Client: The target is a CdiI immunity protein domain-containing protein from Kitasatospora, possibly just one domain of it: MGWTAWDIPGWHDDPRLREFYKNAFHPELIDDIGVYRAEARAEDDHAARLRVSLDYLLERRPASVKEWWSLTRYSFRSEDELYAYLQELHDHFYGGRAEAPIAP

The starting design is a 65-residue minibinder: GLSLPELAALIPIYKAIIQYLIARLDALDENGGDPEEYERVEAEYFAAMRIYRRLKRRYRALAAQ

Backbone model:
Amino acid sequence: MGWTAWDIPGWHDDPRLREFYKNAFHPELIDDIGVYRAEARAEDDHAARLRVSLDYLLERRPASVKEWWSLTRYSFRSEDELYAYLQELHDHFYGGRAEAPIAP
Amino acid sequence: GLSLPELAALIPIYKAIIQYLIARLDALDENGGDPEEYERVEAEYFAAMRIYRRLKRRYRALAAQ
């Protein structure tokens, strides 16, 4: 019970960041997560916060599978699976991965 | 095992079940619903999601041949 989305840097200040985490990973939408790449790469404050927030998640690995499910309604089988997916997403948004990661 | 057409038919059915269960969970959260009902619906979600993930994984494996 220790982590909530309120701990994500920028959560309080950026409604688009809140919408990203609440919607992009939802089972209804996660197969289309690649549509957010342009938003993530934009040269604006939101894109900067999105990158900082994803870096935070990958560095700290703060969310359990249950806490992530509470936020997004997508259940991963393990923390390793969750954070591998987030790393692939980071690579797609900011690195050399050409295709969006496939949700397990 | 299930064939590609059978998997293709089942995947959207389970996706719809999951979406329905999520809508119920969201409503219970928003309206302060019965915690026991929330737990029952939550268990149904995890069971359905387990099947949905397995169907998707099997479909991808067969389609990649």
């Amino acid at each position: 019970m220790g982590w909530t989305a309120w701990d994500i840097p920028g959560w309080h200040d950026d409604p688009r960041l809140r919408e990203f985490y609440k919607n992009a990973f939802h089972p209804e939408l996660i197969d289309d997560i690649g549509v957010y790449r342009a938003e993530a790469r934009a040269e604006d404050d939101h894109a900067a916060r999105l990158r900082v927030s994803l870096d935070y998640l990958l560095e700290r690995r703060p969310a359990s599978v249950k806490e992530w499910w509470s936020l997004t309604r997508y259940s991963f089988r393990s923390e390793d699976e969750l954070y591998a997916y987030l790393q692939e997403l980071h690579d797609h948004f900011y690195g050399g991965r050409a295709e969006a990661p496939i949700a397990p | 095992g299930l064939s590609l057409p059978e998997l293709a038919a089942l995947i959207p059915i389970y996706k719809a079940i999951i979406q329905y269960l999520i809508a119920r969970l969201d409503a219970l959260d928003e309206n302060g619903g019965d915690p026991e009902e929330y737990e029952r619906v939550e268990a149904e979600y995890f069971a359905a999601m387990r099947i949905y993930r397995r169907l998707k994984r099997r479909y991808r494996a067969l389609a990649a041949q």

Where do they meet?

Consultant: The target offers helical Trp69 and loops spanning His26 to Asp31, Arg73 to Arg77 and Ile102 to Pro104. The binder's first helix lies against Pro27, Glu28 and Arg73; its second runs from Trp69 past Tyr74 and Ser75 to Pro104. All structures and effects on binding here come from prediction, not laboratory measurement.

Client: With that design as the reference, what does I22R/Y38K do?

Consultant: The calculation disfavors it. In the first helix, Arg22 gains a salt bridge to target Glu28 but gives up isoleucine's packing on Pro27. In the second, Lys38 loses tyrosine's hydrogen bond to target Arg73. Either substitution could be responsible.

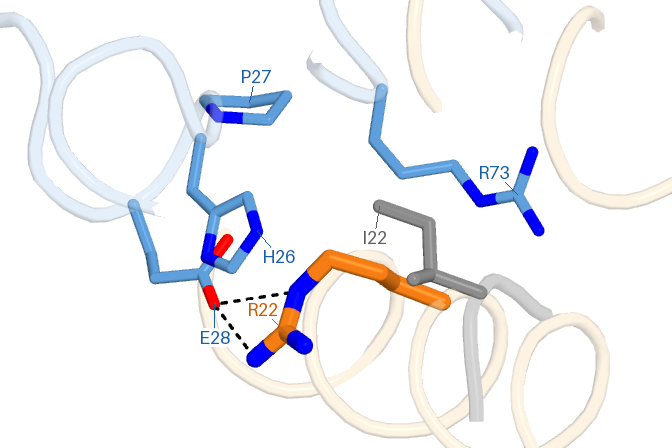
I22R near His26, Pro27, Glu28 and Arg73, with the old side chain gray, the new one orange and target residues blue. In every panel, a dashed line is a polar contact in that particular model; the text counts only contacts that most of the models share.

Client: And Y38W alone?

Consultant: Predicted affinity is essentially unchanged. The hydrogen bond to target Arg73 gives way to packing on target Trp69, apparently an even trade. Tyr38 stays.

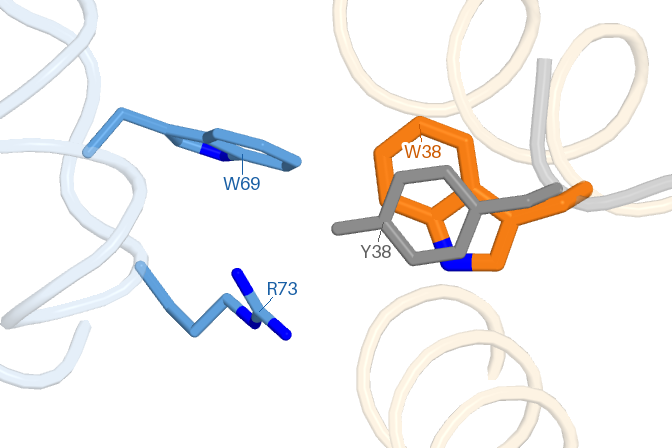
Y38W with target Trp69 and Arg73.

Client: What about I18L/L25V, both in the first helix?

Consultant: That is a predicted gain, and becomes the reference. Leu18 only grazes target Pro27, where isoleucine packed. The smaller Val25 keeps target Trp69 and adds Arg73, while binder Tyr38 also settles against Trp69. A closer fit there may help, but neither substitution is isolated.

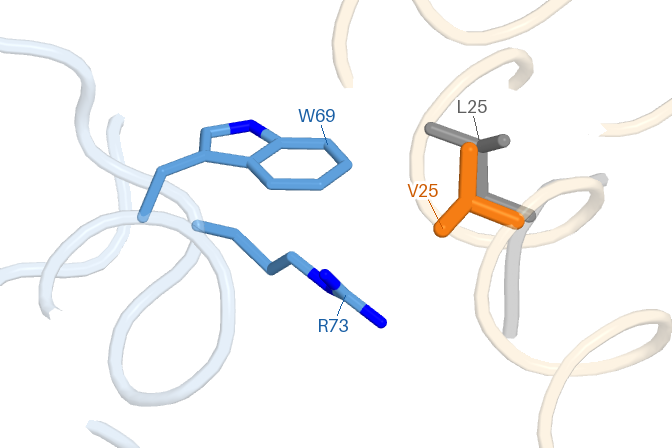
L25V with target Trp69 and Arg73.

Client: How does D29E fare?

Consultant: The calculation shows no real preference. Either acid forms the salt bridge with target Arg73, so charge seems to matter more than length. Asp29 remains.

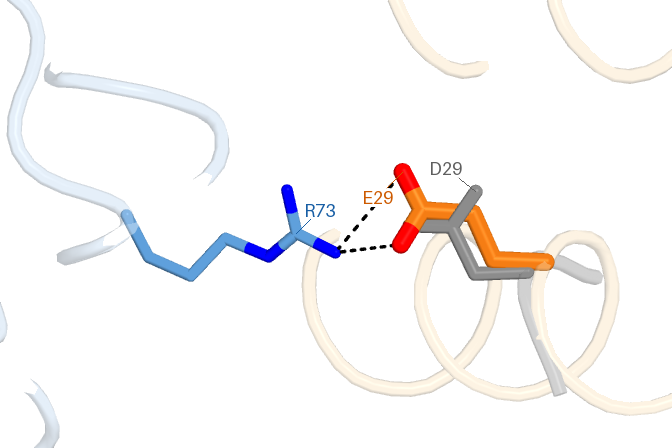
D29E with target Arg73.

Client: What happens with I22L/R53E?

Consultant: It gives a large predicted loss, with no reliable bound arrangement to inspect. In the reference, Ile22 rests on target His26, Pro27 and Arg73. Arg53, in the second helix, packs on target Arg77 and Pro104 and hydrogen-bonds to the Ser75 and Pro104 backbone. Glutamate cannot donate those bonds, though leucine's different branching may also matter.

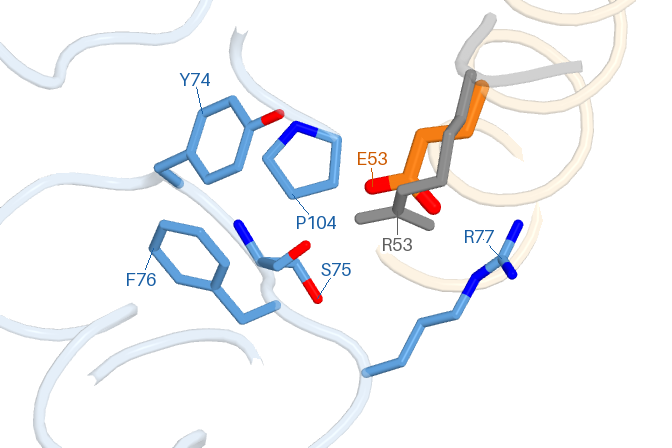
R53E with target Tyr74, Ser75, Phe76, Arg77 and Pro104.

Client: And K15R/R53Y?

Consultant: This pair is strongly disfavored by the calculation, which again cannot place the binder confidently. It replaces first-helix Lys15, which lies against target Glu28, along with Arg53. A rigid ring may be unable to reproduce arginine's backbone bonds, but the blame cannot be divided.

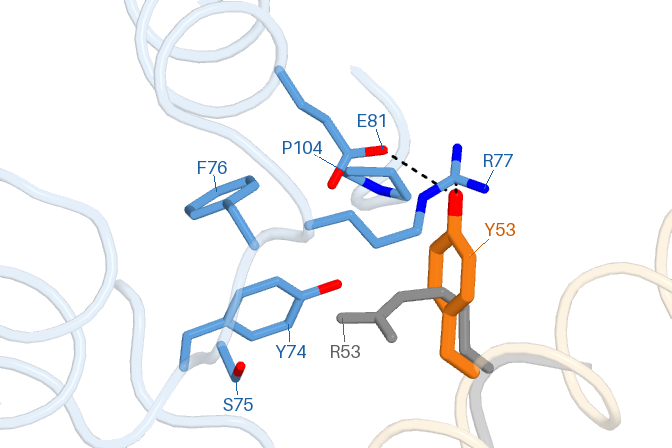
R53Y with target Tyr74, Ser75, Phe76, Arg77, Glu81 and Pro104.

Client: What does R60Q do, late in the second helix?

Consultant: Predicted affinity decreases. Arginine packs against target Ile102, whereas the shorter glutamine hardly reaches it, suggesting that length is useful here.

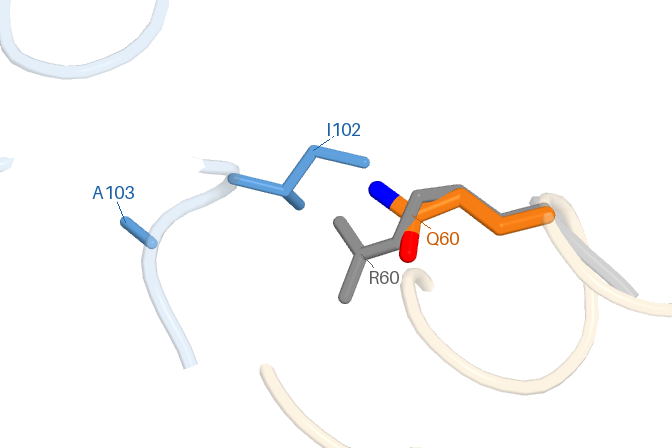
R60Q with target Ile102 and Ala103.

Client: How about R57H, a turn earlier?

Consultant: It is predicted to stabilize the complex, and joins the reference. Arg57 sits near target Arg77, while the mostly neutral histidine makes no lasting contact, so relief of charge repulsion is a plausible reason. Binder Arg60 also gains a hydrogen bond to the target's Ala103 backbone, although binder Lys56 loses a salt bridge to Asp31.

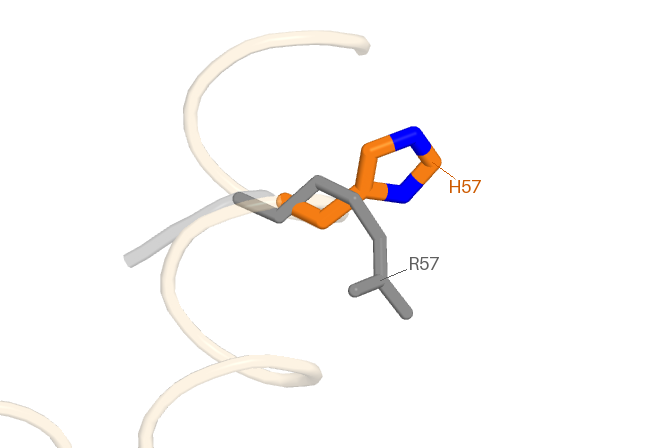
R57H, with no target residue close enough to be drawn.

Client: What comes of V25L/M49R?

Consultant: A large predicted loss, without a trustworthy binding mode. Leucine at 25, beside target Trp69, is tolerated in the starting design. That casts more suspicion on the second helix, where a charged side chain replaces the Met49 that packs on target Tyr74.

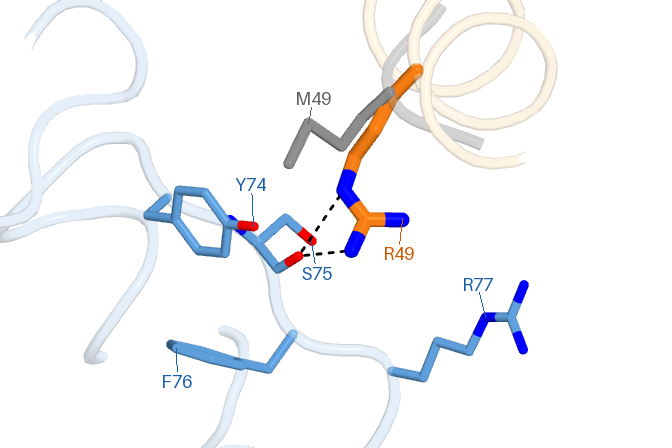
M49R with target Tyr74, Ser75, Phe76 and Arg77.

Client: And K56L?

Consultant: Predicted affinity decreases sharply. From the second helix, lysine hydrogen-bonds to target Tyr74 and the backbone of Ala103 and Pro104. Leucine has no donor in its side chain and keeps no stable contact. New polar contacts elsewhere, including binder Arg60 with target Asp31, apparently cannot compensate.

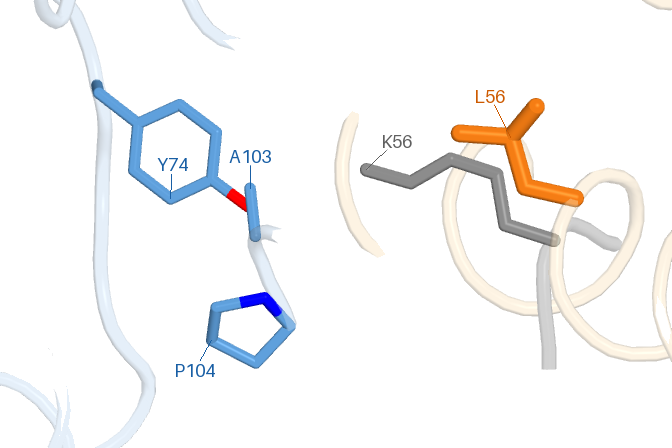
K56L with target Tyr74, Ala103 and Pro104.

Client: What about M49V/Y52K?

Consultant: The calculation heavily disfavors it and leaves the binder's position uncertain. Valine may be too short to reach target Tyr74 as methionine does. Binder Tyr52, a turn along, only brushes target Pro27 and Asp31, but its replacement could still contribute.

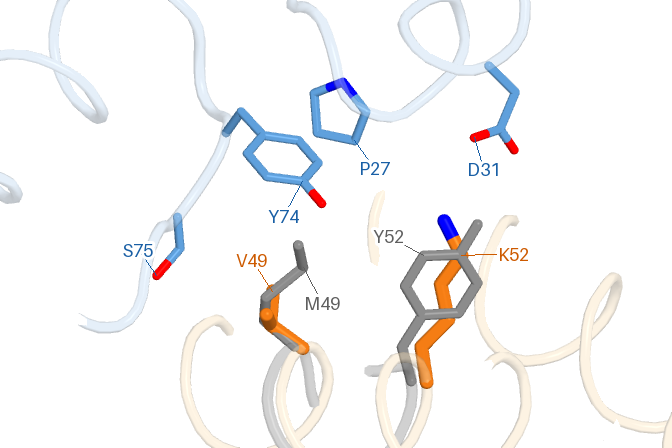
M49V/Y52K with target Pro27, Asp31, Tyr74 and Ser75.

Client: How does K15H fare?

Consultant: It is predicted to destabilize the complex greatly. Histidine still lies against target Glu28, and binder Lys56 regains its salt bridge to Asp31, so the contacts do not explain the loss. Weaker charge attraction to Glu28 is only a possibility.

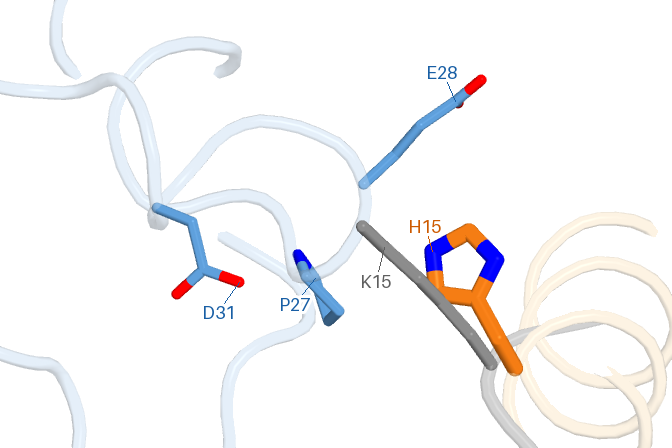
K15H with target Pro27, Glu28 and Asp31.

Client: And I22Q?

Consultant: That is a predicted loss. Glutamine hydrogen-bonds to target His26 and stays against Arg73, but leaves Pro27. The binder shifts, and its Tyr45 and Arg53 lose their bonds to the target's Ser75 backbone. Together with the earlier trials at 22, this suggests that isoleucine's particular nonpolar shape helps seat the binder.

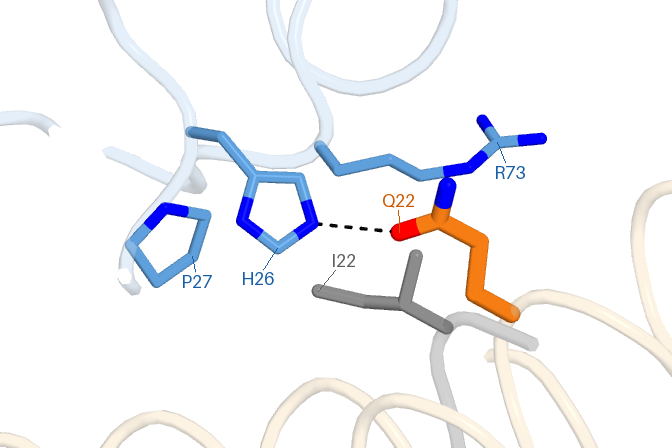
I22Q with target His26, Pro27 and Arg73.

Client: What does V25M/M49S do?

Consultant: Predicted affinity decreases steeply, and no convincing placement emerges. Methionine might crowd target Trp69, while small, polar serine probably leaves Tyr74 uncovered. The pair cannot separate those effects.

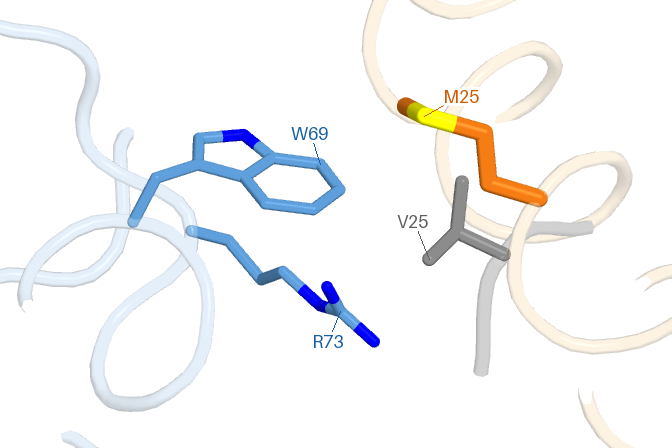
V25M with target Trp69 and Arg73.

Client: What about M49Q by itself?

Consultant: It too is a large predicted loss. Glutamine keeps target Tyr74, adds Pro27 and Ser75, and bonds to the Ser75 backbone. Yet the binder moves: its Ile22 leaves target His26 and Pro27, and its Tyr45 loses the Ser75 bond. This single substitution suggests that the position needs a long, nonpolar side chain, consistent with the arginine, valine and serine trials.

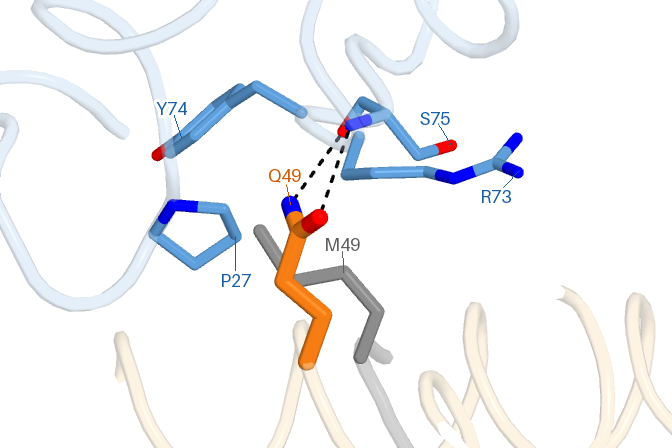
M49Q with target Pro27, Arg73, Tyr74 and Ser75.

Client: And E42D/R53K, both in the second helix?

Consultant: They are strongly disfavored by the calculation. The shorter Asp42 loses glutamate's salt bridge to target Lys66 and most of its packing on Trp69. Lys53 keeps the target's Ser75 backbone bond and adds one to Pro104, but trades packing on Arg77 for Tyr74. Binder Arg60 also loses its Ala103 bond. Either substitution may account for the result.

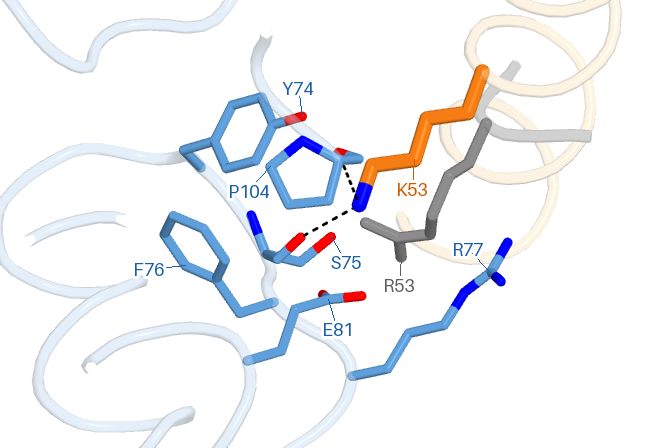
R53K with target Tyr74, Ser75, Phe76, Arg77, Glu81 and Pro104.

Client: What happens with Q19L/E42K?

Consultant: Predicted affinity increases greatly, making this the reference. In the first helix, Gln19 has only a glancing contact with target Glu28, whereas leucine packs on both Pro27 and Glu28. Lys42 gives up the Lys66 salt bridge but stays on target Trp69, and binder Arg53 gains a salt bridge to target Glu81. Better nonpolar coverage may help, though the credit belongs to the pair.

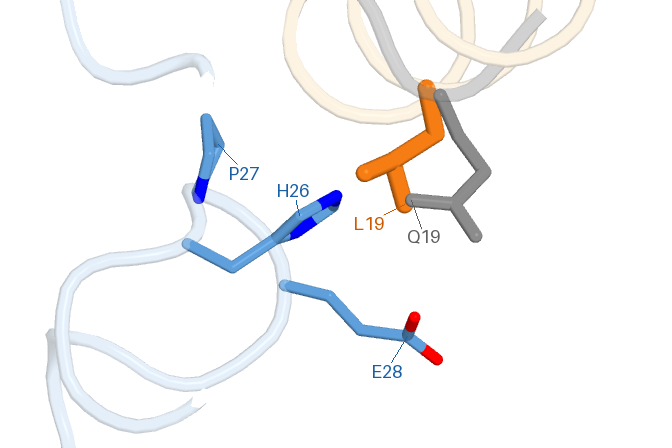
Q19L with target His26, Pro27 and Glu28.

Client: Which design is best overall?

Consultant: The one carrying I18L/Q19L/L25V/E42K/R57H, a large predicted gain over the start with a confidently modelled interface: GLSLPELAALIPIYKAILLYLIARVDALDENGGDPEEYERVKAEYFAAMRIYRRLKHRYRALAAQ

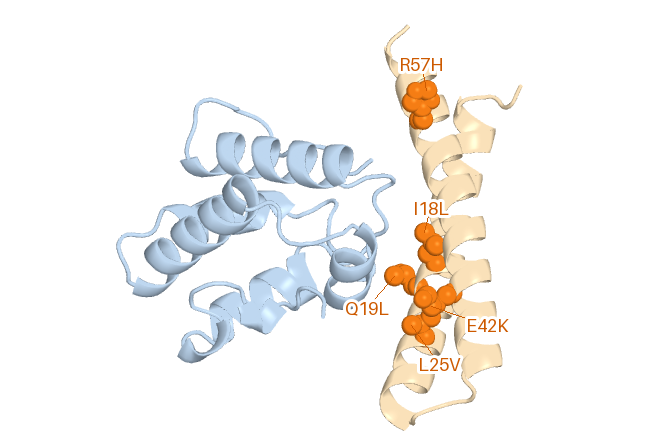
The whole final complex, with the target pale blue, the binder pale orange and side chains that differ from the start as orange spheres.

Client: So what does this target want from a binder?

Consultant: The predictions favor a nonpolar core: binder Leu19 and Ile22 over target Pro27, Met49 on Tyr74, and Val25, Tyr45 and Phe46 around Trp69. Position 42 seems to need enough length to reach Trp69 too.

Around that core, they favor acids at binder 26 and 29 facing target Arg73, and lysine at 15 beside Glu28. Hydrogen-bond donors meet the target's exposed loop backbone: binder Tyr45 at Arg73 and Ser75, Lys56 at Ala103 and Pro104, and Arg60 at Ala103. Binder Arg53 reaches target Glu81, although its replacements all come paired with other substitutions.

The predictions argue against polar residues at binder 22 or 49, histidine at 15, removing the donor at 56, shortening 60, and arginine at 57 near target Arg77. An added hydrogen bond is no guarantee of a predicted gain, especially when the binder shifts to make it.